# Designing a minibinder against an AraC family regulator

The target is an AraC family transcriptional regulator from Pseudomonadota.

Target sequence: MTNKPSEQASRAEYARRINRVLNYIDAHLDQPLDGAHMADIANFSRFHFHRIFAAWMGETLGSYAQRRRLEKAAFRLSCGSKETVLETALATGFQSGEAFARAFKLKFGCTPSAWRSTTLERLKTQAATIGQPPGSQQSNPDQVSAISIRQTHARSANLRALVT

Starting binder sequence: NEKKISSPSELIREIGLAIVIAKIILKKLKKNNKEADKIALKALLKFLEKVKKRATNPDPKEVVEALIEKVKEAIKKGASFKEVKKEFMDFM

Predicted starting complex, target first:
Amino acid sequence: MTNKPSEQASRAEYARRINRVLNYIDAHLDQPLDGAHMADIANFSRFHFHRIFAAWMGETLGSYAQRRRLEKAAFRLSCGSKETVLETALATGFQSGEAFARAFKLKFGCTPSAWRSTTLERLKTQAATIGQPPGSQQSNPDQVSAISIRQTHARSANLRALVT
Amino acid sequence: NEKKISSPSELIREIGLAIVIAKIILKKLKKNNKEADKIALKALLKFLEKVKKRATNPDPKEVVEALIEKVKEAIKKGASFKEVKKEFMDFM
């Protein structure tokens, strides 16, 4: 027997505890995150929390938080926000525009300004199709290489927990 | 051939574009009422369904499906477009 009822109950409990940490992180991305405080929120040992988090999530807590900050920033830049790049950086928890731009470029392969400019070009093309009758449109967006965005067990688990 | 969304970066951009395009539709209606919000949200839903069809990997597809369900529930509740955009900002 590879699965016991007590093991399944323990996994469900760990999922709920990890989800509390993820909800806390998502609500406080604009601030420094305290690992000891997050362990306390989920009622995990501070000595074991980071190992448990990494084992469950497949990435460290710090890596997860940084990835989430960059993903939120990219979405803010894409959804027609009037924010400057610096305002976006500060709103998502970066200390400076320079640090934000470096991290953003490492993750997305372009600067935040270039990301926004490409999005505006895509908007102009798609805005033209809004005024066209159905059946006369052509849309061939460029394909891009795969890059992980919200591909973690915990974010998918969080979505599943919320949907059930 | 239809182009697939295989990059997480492109998914974020496409969802953001869907929001902006639906907002443009709302502004063209030149009305500030629940009927106009409902029309814009139905347009948002239609654009997200197109994004879902192009998102072939399981995790990106699950993200889009969750957003689609949020929009469907918002339409049933009579929520405003502004409220839905805020939920997207929080979710993403």

All structures and binding outcomes here come from computed models of the complex, not from measurements.

## Helix 1 and the binder's C-terminal end

What do the binder mutations Ile12→Val, Phe88→Val and Phe91→Asn do to the starting design?

Result: The design is predicted to bind much worse. In helix 1, Val12 keeps the target's Glu71, Ala74 and Phe75 but loses Trp115. In helix 4, Val88 still meets target Phe75, while position 91 loses its backbone hydrogen bonds to target Arg150 and Arg155. Smaller side chains may fit the surface less well, but no single mutation can be blamed.

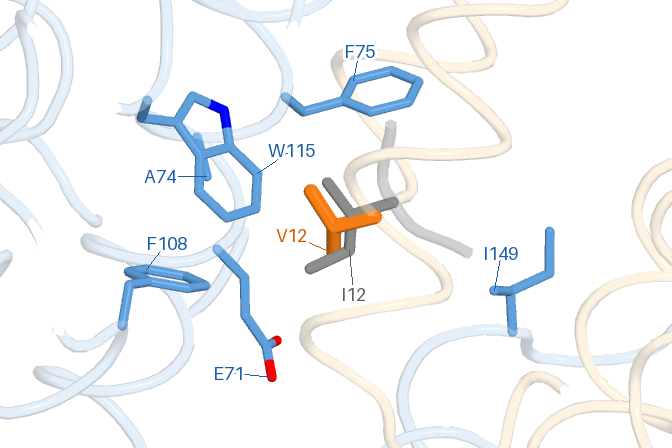
Ile12→Val, with the old side chain gray, the new one orange, and target residues including Ala74, Phe75 and Trp115 blue. Each close-up shows one of several predicted models, with close polar atoms joined by dashes; only those that persist from model to model count as bonds in the text.

How does the starting design respond to Val63→Ile and Phe91→Met?

Result: The modelled interface improves, and both mutations are carried forward. In helix 3, Ile63 reaches target Ile149, where valine had no lasting contact. Met91 gives up the backbone bonds to target Arg150 and Arg155 and only grazes Arg68 and Ile149. Those bonds therefore seem dispensable, and the new hydrophobic contact may explain the gain.

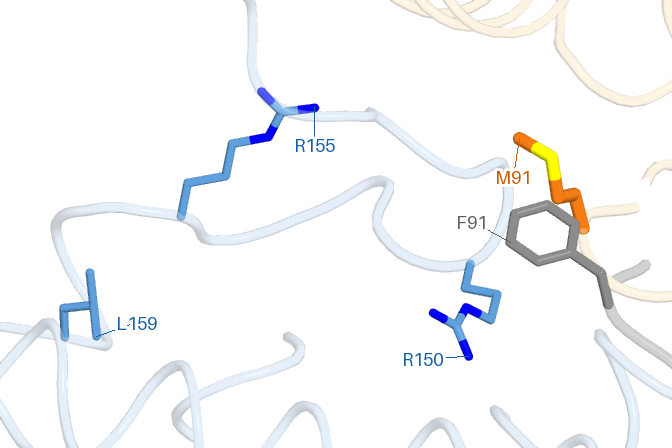
Phe91→Met beside target Arg150, Arg155 and Leu159.

What happens when the best design so far receives Arg13→Trp and Met92→Trp?

Result: The pair is predicted to impair binding severely. Binder Arg13 hydrogen-bonds to target Thr119 and the backbone of Trp115, and tryptophan keeps only the Thr119 bond. The pose shifts, separating binder Ile12 from target Trp115 and binder Leu17 from target Thr119. At the binder's C-terminus, Trp92 preserves methionine's contacts, so position 13 is the likelier cause.

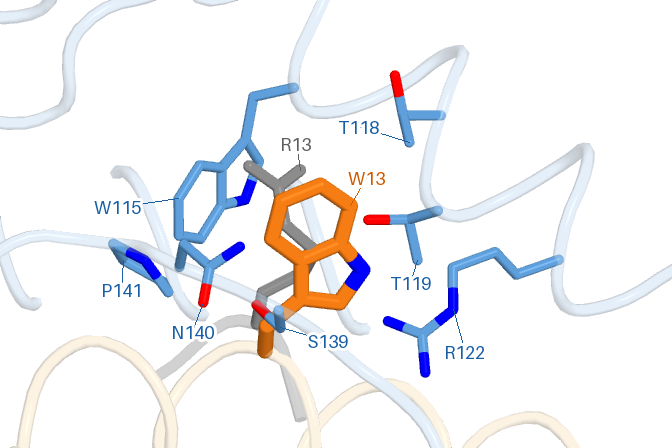
Arg13→Trp with target Trp115, Thr118, Thr119 and Arg122.

What follows from Lys85→Asp and Phe88→Asn in helix 4?

Result: This design is expected to be a much weaker binder. Lys85 lightly touches target Cys79, as Phe88 does target Phe75, and neither replacement holds a contact. Helix 1 also loses contacts with target Glu71 and Thr119, suggesting that the original helix 4 residues help support the binder's fold or placement.

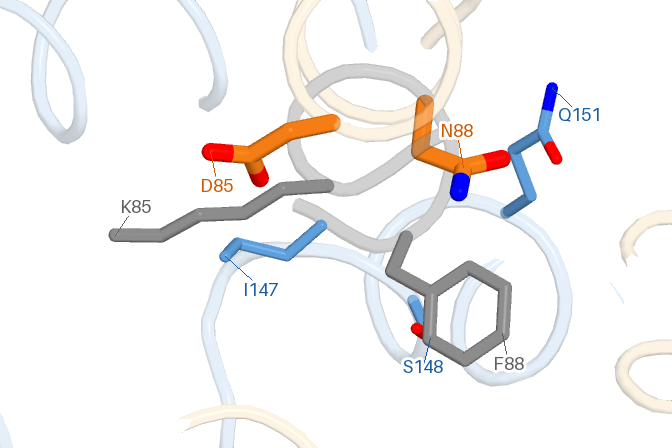
Phe88→Asn and Lys85→Asp, with the old binder laid onto the new pose, and target Ile147, Ser148 and Gln151.

How do Arg13→Glu, Leu17→Phe and Met92→Lys fare together?

Result: The modelled interface deteriorates sharply. The binder cannot be placed reliably, so its new contacts are unknown. Beforehand, Arg13 bonds to target Trp115 and Thr119, Leu17 rests against target Thr119, Arg122 and Leu123, and Met92 meets target Phe75. Glutamate cannot donate hydrogen bonds as arginine does, which is one possible cause.

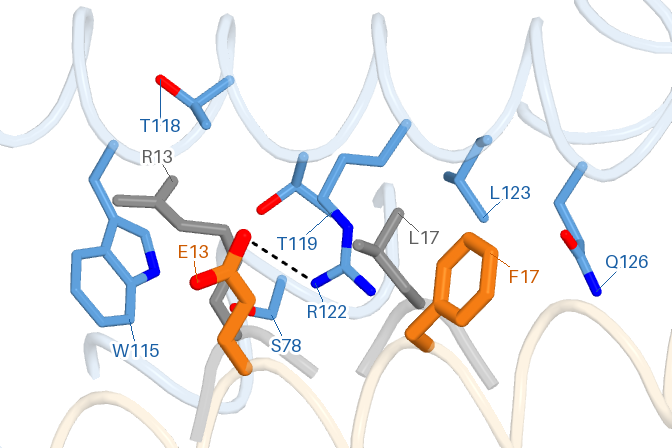
Arg13→Glu and Leu17→Phe with target Trp115, Thr119, Arg122 and Leu123.

What is the effect of Ile12→Thr, Ile21→Phe and Ile24→Val along helix 1?

Result: The combination is predicted to be very harmful. Thr12 loses target Glu71 and Phe108, and Val24 loses a faint contact with target Leu123, although Phe21 adds target Ile130. Placing threonine's hydroxyl in a largely nonpolar patch plausibly costs more than the ring gains.

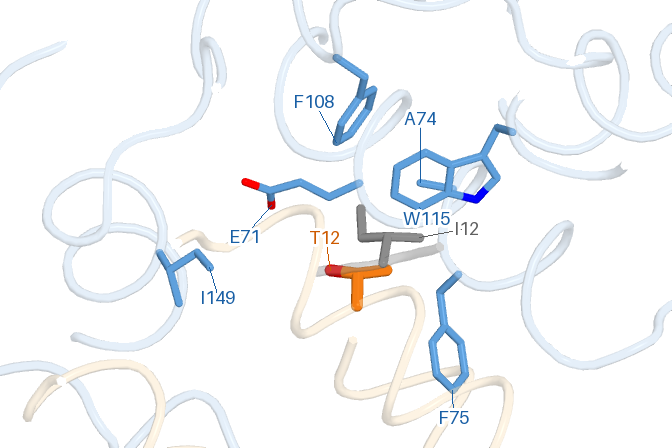
Ile12→Thr with target Glu71, Ala74, Phe75, Phe108 and Trp115.

## The binder's other helices

What do Ile39→Tyr and Lys42→Phe do in helix 2?

Result: Predicted binding is about the same, and neither mutation is kept. Neither original residue engages the target steadily. Tyr39 now reaches target Pro134, while Phe42 finds no partner. Binder Ile12 loses target Trp115 and binder Ile19 loses target Phe75, so gains and losses may cancel.

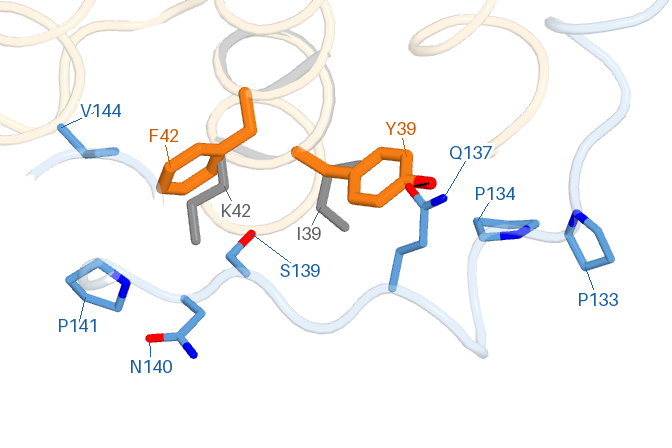
Ile39→Tyr and Lys42→Phe, with the old binder laid onto the new pose, and target Pro133, Pro134 and Gln137.

How does the design respond to Ile63→Leu, Lys85→Val and Met89→Leu?

Result: It is predicted to bind worse. Leu63 still meets target Ile149, and Leu89 retains target Phe75, Arg76 and the backbone bond to Lys72. Val85 loses only a light touch on target Cys79. These local contacts explain little. The shifted pose may matter more, as helix 1 gains contacts with target Cys79 but loses some with Phe108 and Thr119.

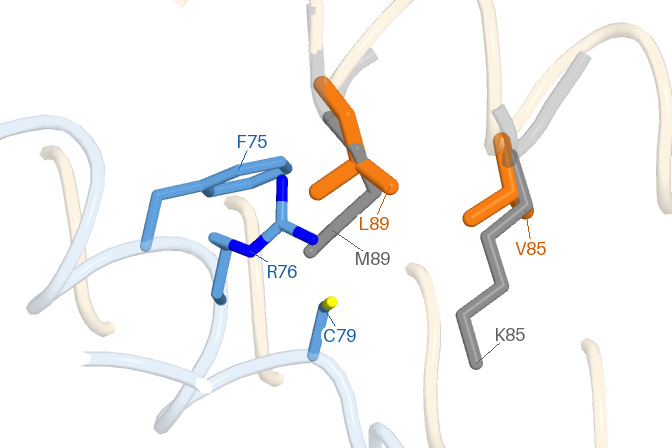
Met89→Leu and Lys85→Val near target Phe75, Arg76 and Cys79.

## The middle of helix 1

What comes of Leu17→Ile and Val20→His, together with Glu62→Asn in helix 3?

Result: The design is predicted to bind better and becomes the best design so far. Ile17 keeps leucine's target partners, Thr119, Arg122 and Leu123. His20 holds target Cys79 and Leu123 and adds Gly80, while Asn62 gives up a salt bridge to target Arg155. New hydrogen bonds join binder Glu14 to target Gln126 and binder Lys23 to the target's Gly80 backbone, although binder Ile12 loses target Trp115. A closer fit to the target's Cys79–Gly80 loop may explain the gain, but no mutation is tested alone.

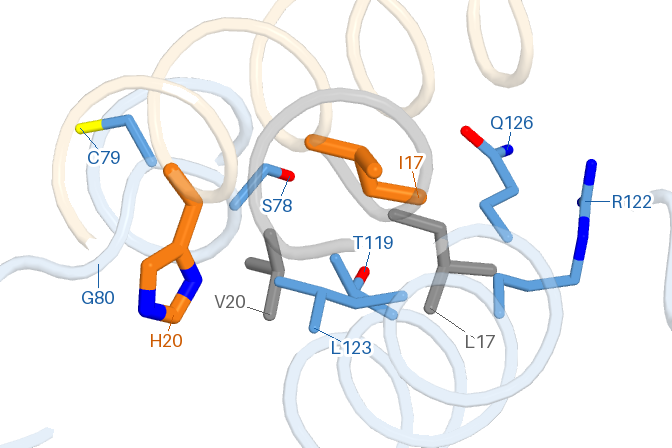
Leu17→Ile and Val20→His with target Cys79, Gly80, Thr119, Arg122 and Leu123.

With those mutations in place, what do Glu14→Leu and Ile19→Trp do?

Result: They are predicted to be harmless but bring no gain, and are not kept. Leu14 gives up the salt bridge to target Arg122 and the hydrogen bond to Gln126. Trp19 lies against target Cys79, as isoleucine does. The lost polar bonds may be worth little because water competes for them.

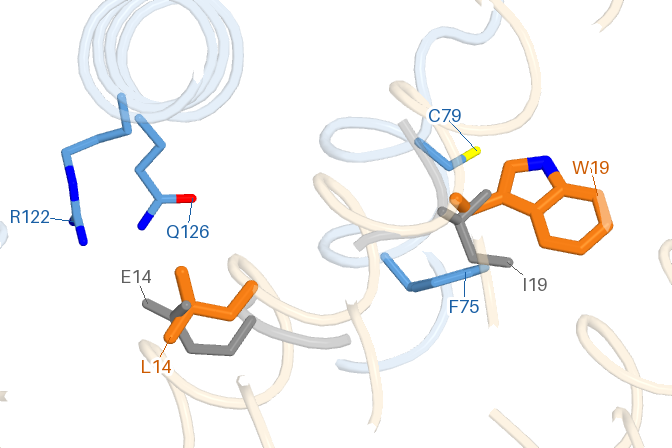
Glu14→Leu and Ile19→Trp with target Phe75, Cys79, Arg122 and Gln126.

## The first turns of helix 1

How do Glu2→Asn, Ile12→Met and Arg13→Lys affect the best design so far?

Result: They are predicted to impair binding greatly. Binder position 2, in a loop, has no stable contact either way. Met12 keeps target Phe75 but loses Glu71 and Ala74. Lys13 bonds to target Thr118 in place of Thr119 and the Trp115 backbone. Hydrophobicity and charge are conserved at these two positions, so shape and hydrogen-bond geometry probably matter.

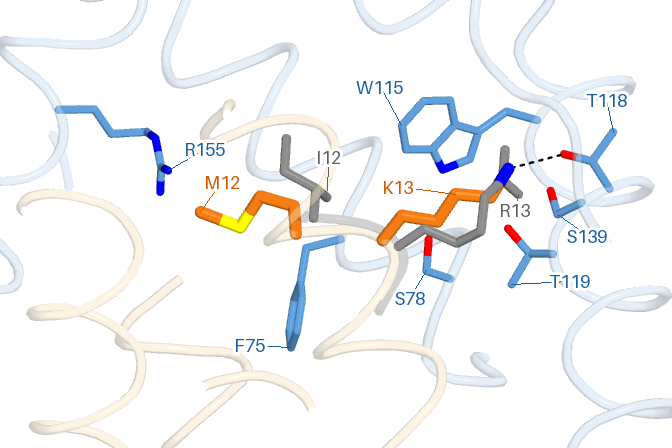
Ile12→Met and Arg13→Lys with target Phe75, Trp115, Thr118 and Thr119.

What happens with Ser9→Thr, Asn62→Ile and Asp90→Glu?

Result: The design is expected to bind about equally well, and is not adopted. Thr9 sits against target Phe108 and Trp115 just as serine does. Binder position 90 bonds to target Lys72 through its backbone, which glutamate preserves. Ile62 adds a contact with target Ile147 without evident benefit.

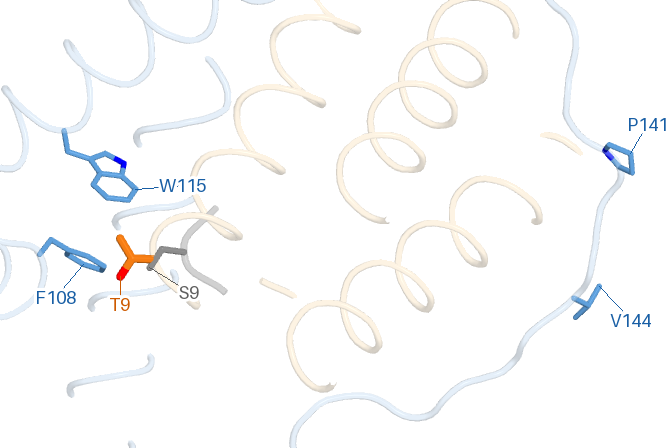
Ser9→Thr beside target Phe108 and Trp115.

What is the effect of Ser9→Glu, Ile12→Val and Lys85→Arg?

Result: The modelled interface deteriorates. Glu9 gains a salt bridge to target Lys107 but leaves Trp115, and Val12 loses target Glu71. Arg85 bonds to the target's Cys79 backbone, while binder Glu14 and Met89 lose their bonds to target Gln126 and Lys72. The new polar contacts apparently do not make up for a looser fit.

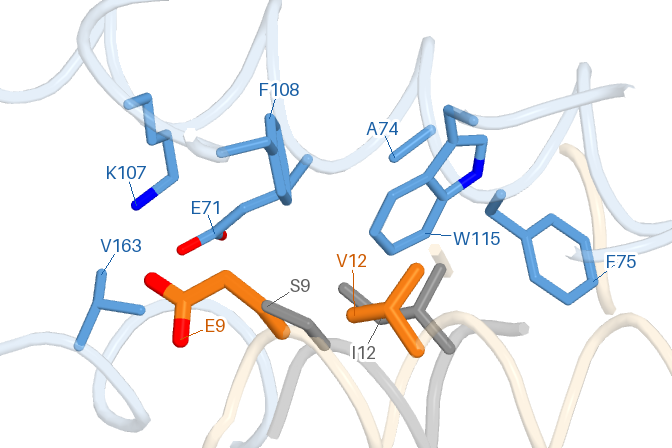
Ile12→Val and Ser9→Glu with target Glu71, Phe75, Lys107, Phe108 and Trp115.

How does Glu14→Asp fare alongside Leu67→Val in helix 3?

Result: The pair is predicted to be neutral and is not carried forward. The shorter Asp14 only brushes target Arg122 and Gln126, and binder position 67 stays out of the interface. Binder Ile15 also loses target Phe75, and binder Met89 its bond to target Lys72. As with leucine at position 14, glutamate's polar bonds appear dispensable.

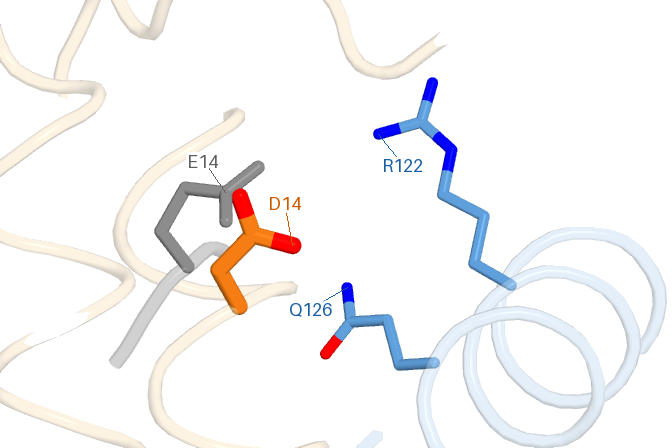
Glu14→Asp with target Arg122 and Gln126.

What do Glu10→Asp and Ile12→Tyr do?

Result: The design is expected to be a weaker binder. Asp10 loses glancing contacts with target Arg122, Ser139 and Asn140. Tyr12 keeps target Glu71, Ala74 and Phe75 and adds a hydrogen bond to Glu71. The contacts do not readily explain the decline, though the ring may suit this site less well than isoleucine's compact branch.

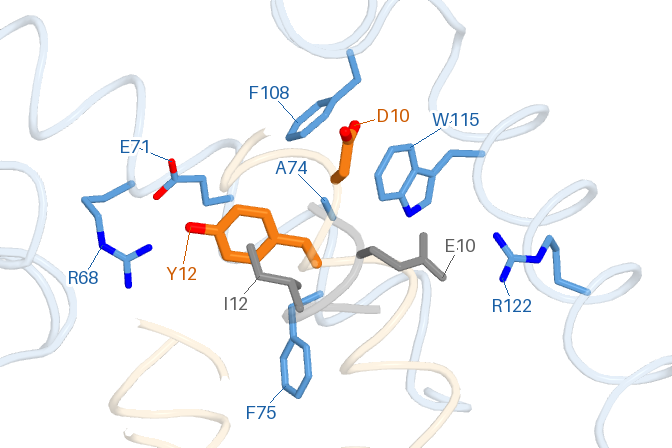
Ile12→Tyr and Glu10→Asp with target Glu71, Ala74, Phe75 and Arg122.

## The whole interface

The best design overall carries Leu17→Ile, Val20→His, Glu62→Asn, Val63→Ile and Phe91→Met. It is predicted to bind better than the starting design, and its interface is modelled with confidence.

Final binder sequence: NEKKISSPSELIREIGIAIHIAKIILKKLKKNNKEADKIALKALLKFLEKVKKRATNPDPKNIVEALIEKVKEAIKKGASFKEVKKEFMDMM

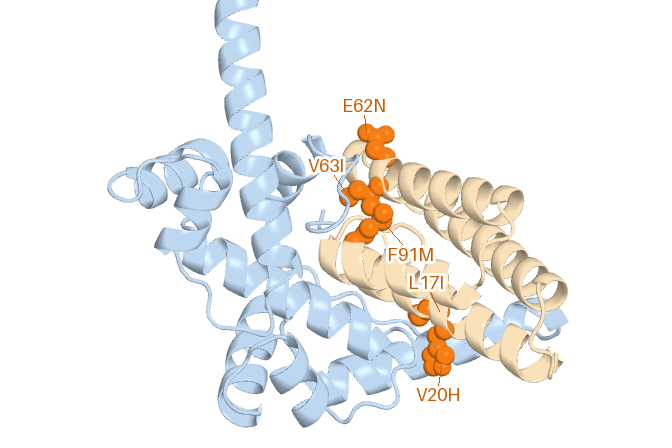
The final complex, with the target pale blue, the binder pale orange and the side chains that differ from the start as orange spheres.

The predictions favor a largely hydrophobic helix lying across target Phe75, Trp115 and Leu123. Binder Ile12 and Arg13 appear to anchor it, with a branched nonpolar side chain against target Ala74 and Phe75 and a long hydrogen-bond donor reaching target Trp115 and Thr119. Every design replacing either is predicted to bind worse, although each also carries other mutations.

Around these anchors, the models favor a small residue at binder position 9, an aliphatic one at 17, histidine at 20 beside the target's Cys79–Gly80 loop, and isoleucine at 63 against target Ile149. They also favor keeping binder Phe88, Met89 and Met92 around target Phe75. Binder positions 14, 19, 62 and 90 appear more tolerant.

The predictions argue against reshaping the anchors, even conservatively, against shrinking binder Phe88, and against trading nonpolar fit for an extra salt bridge or hydrogen bond.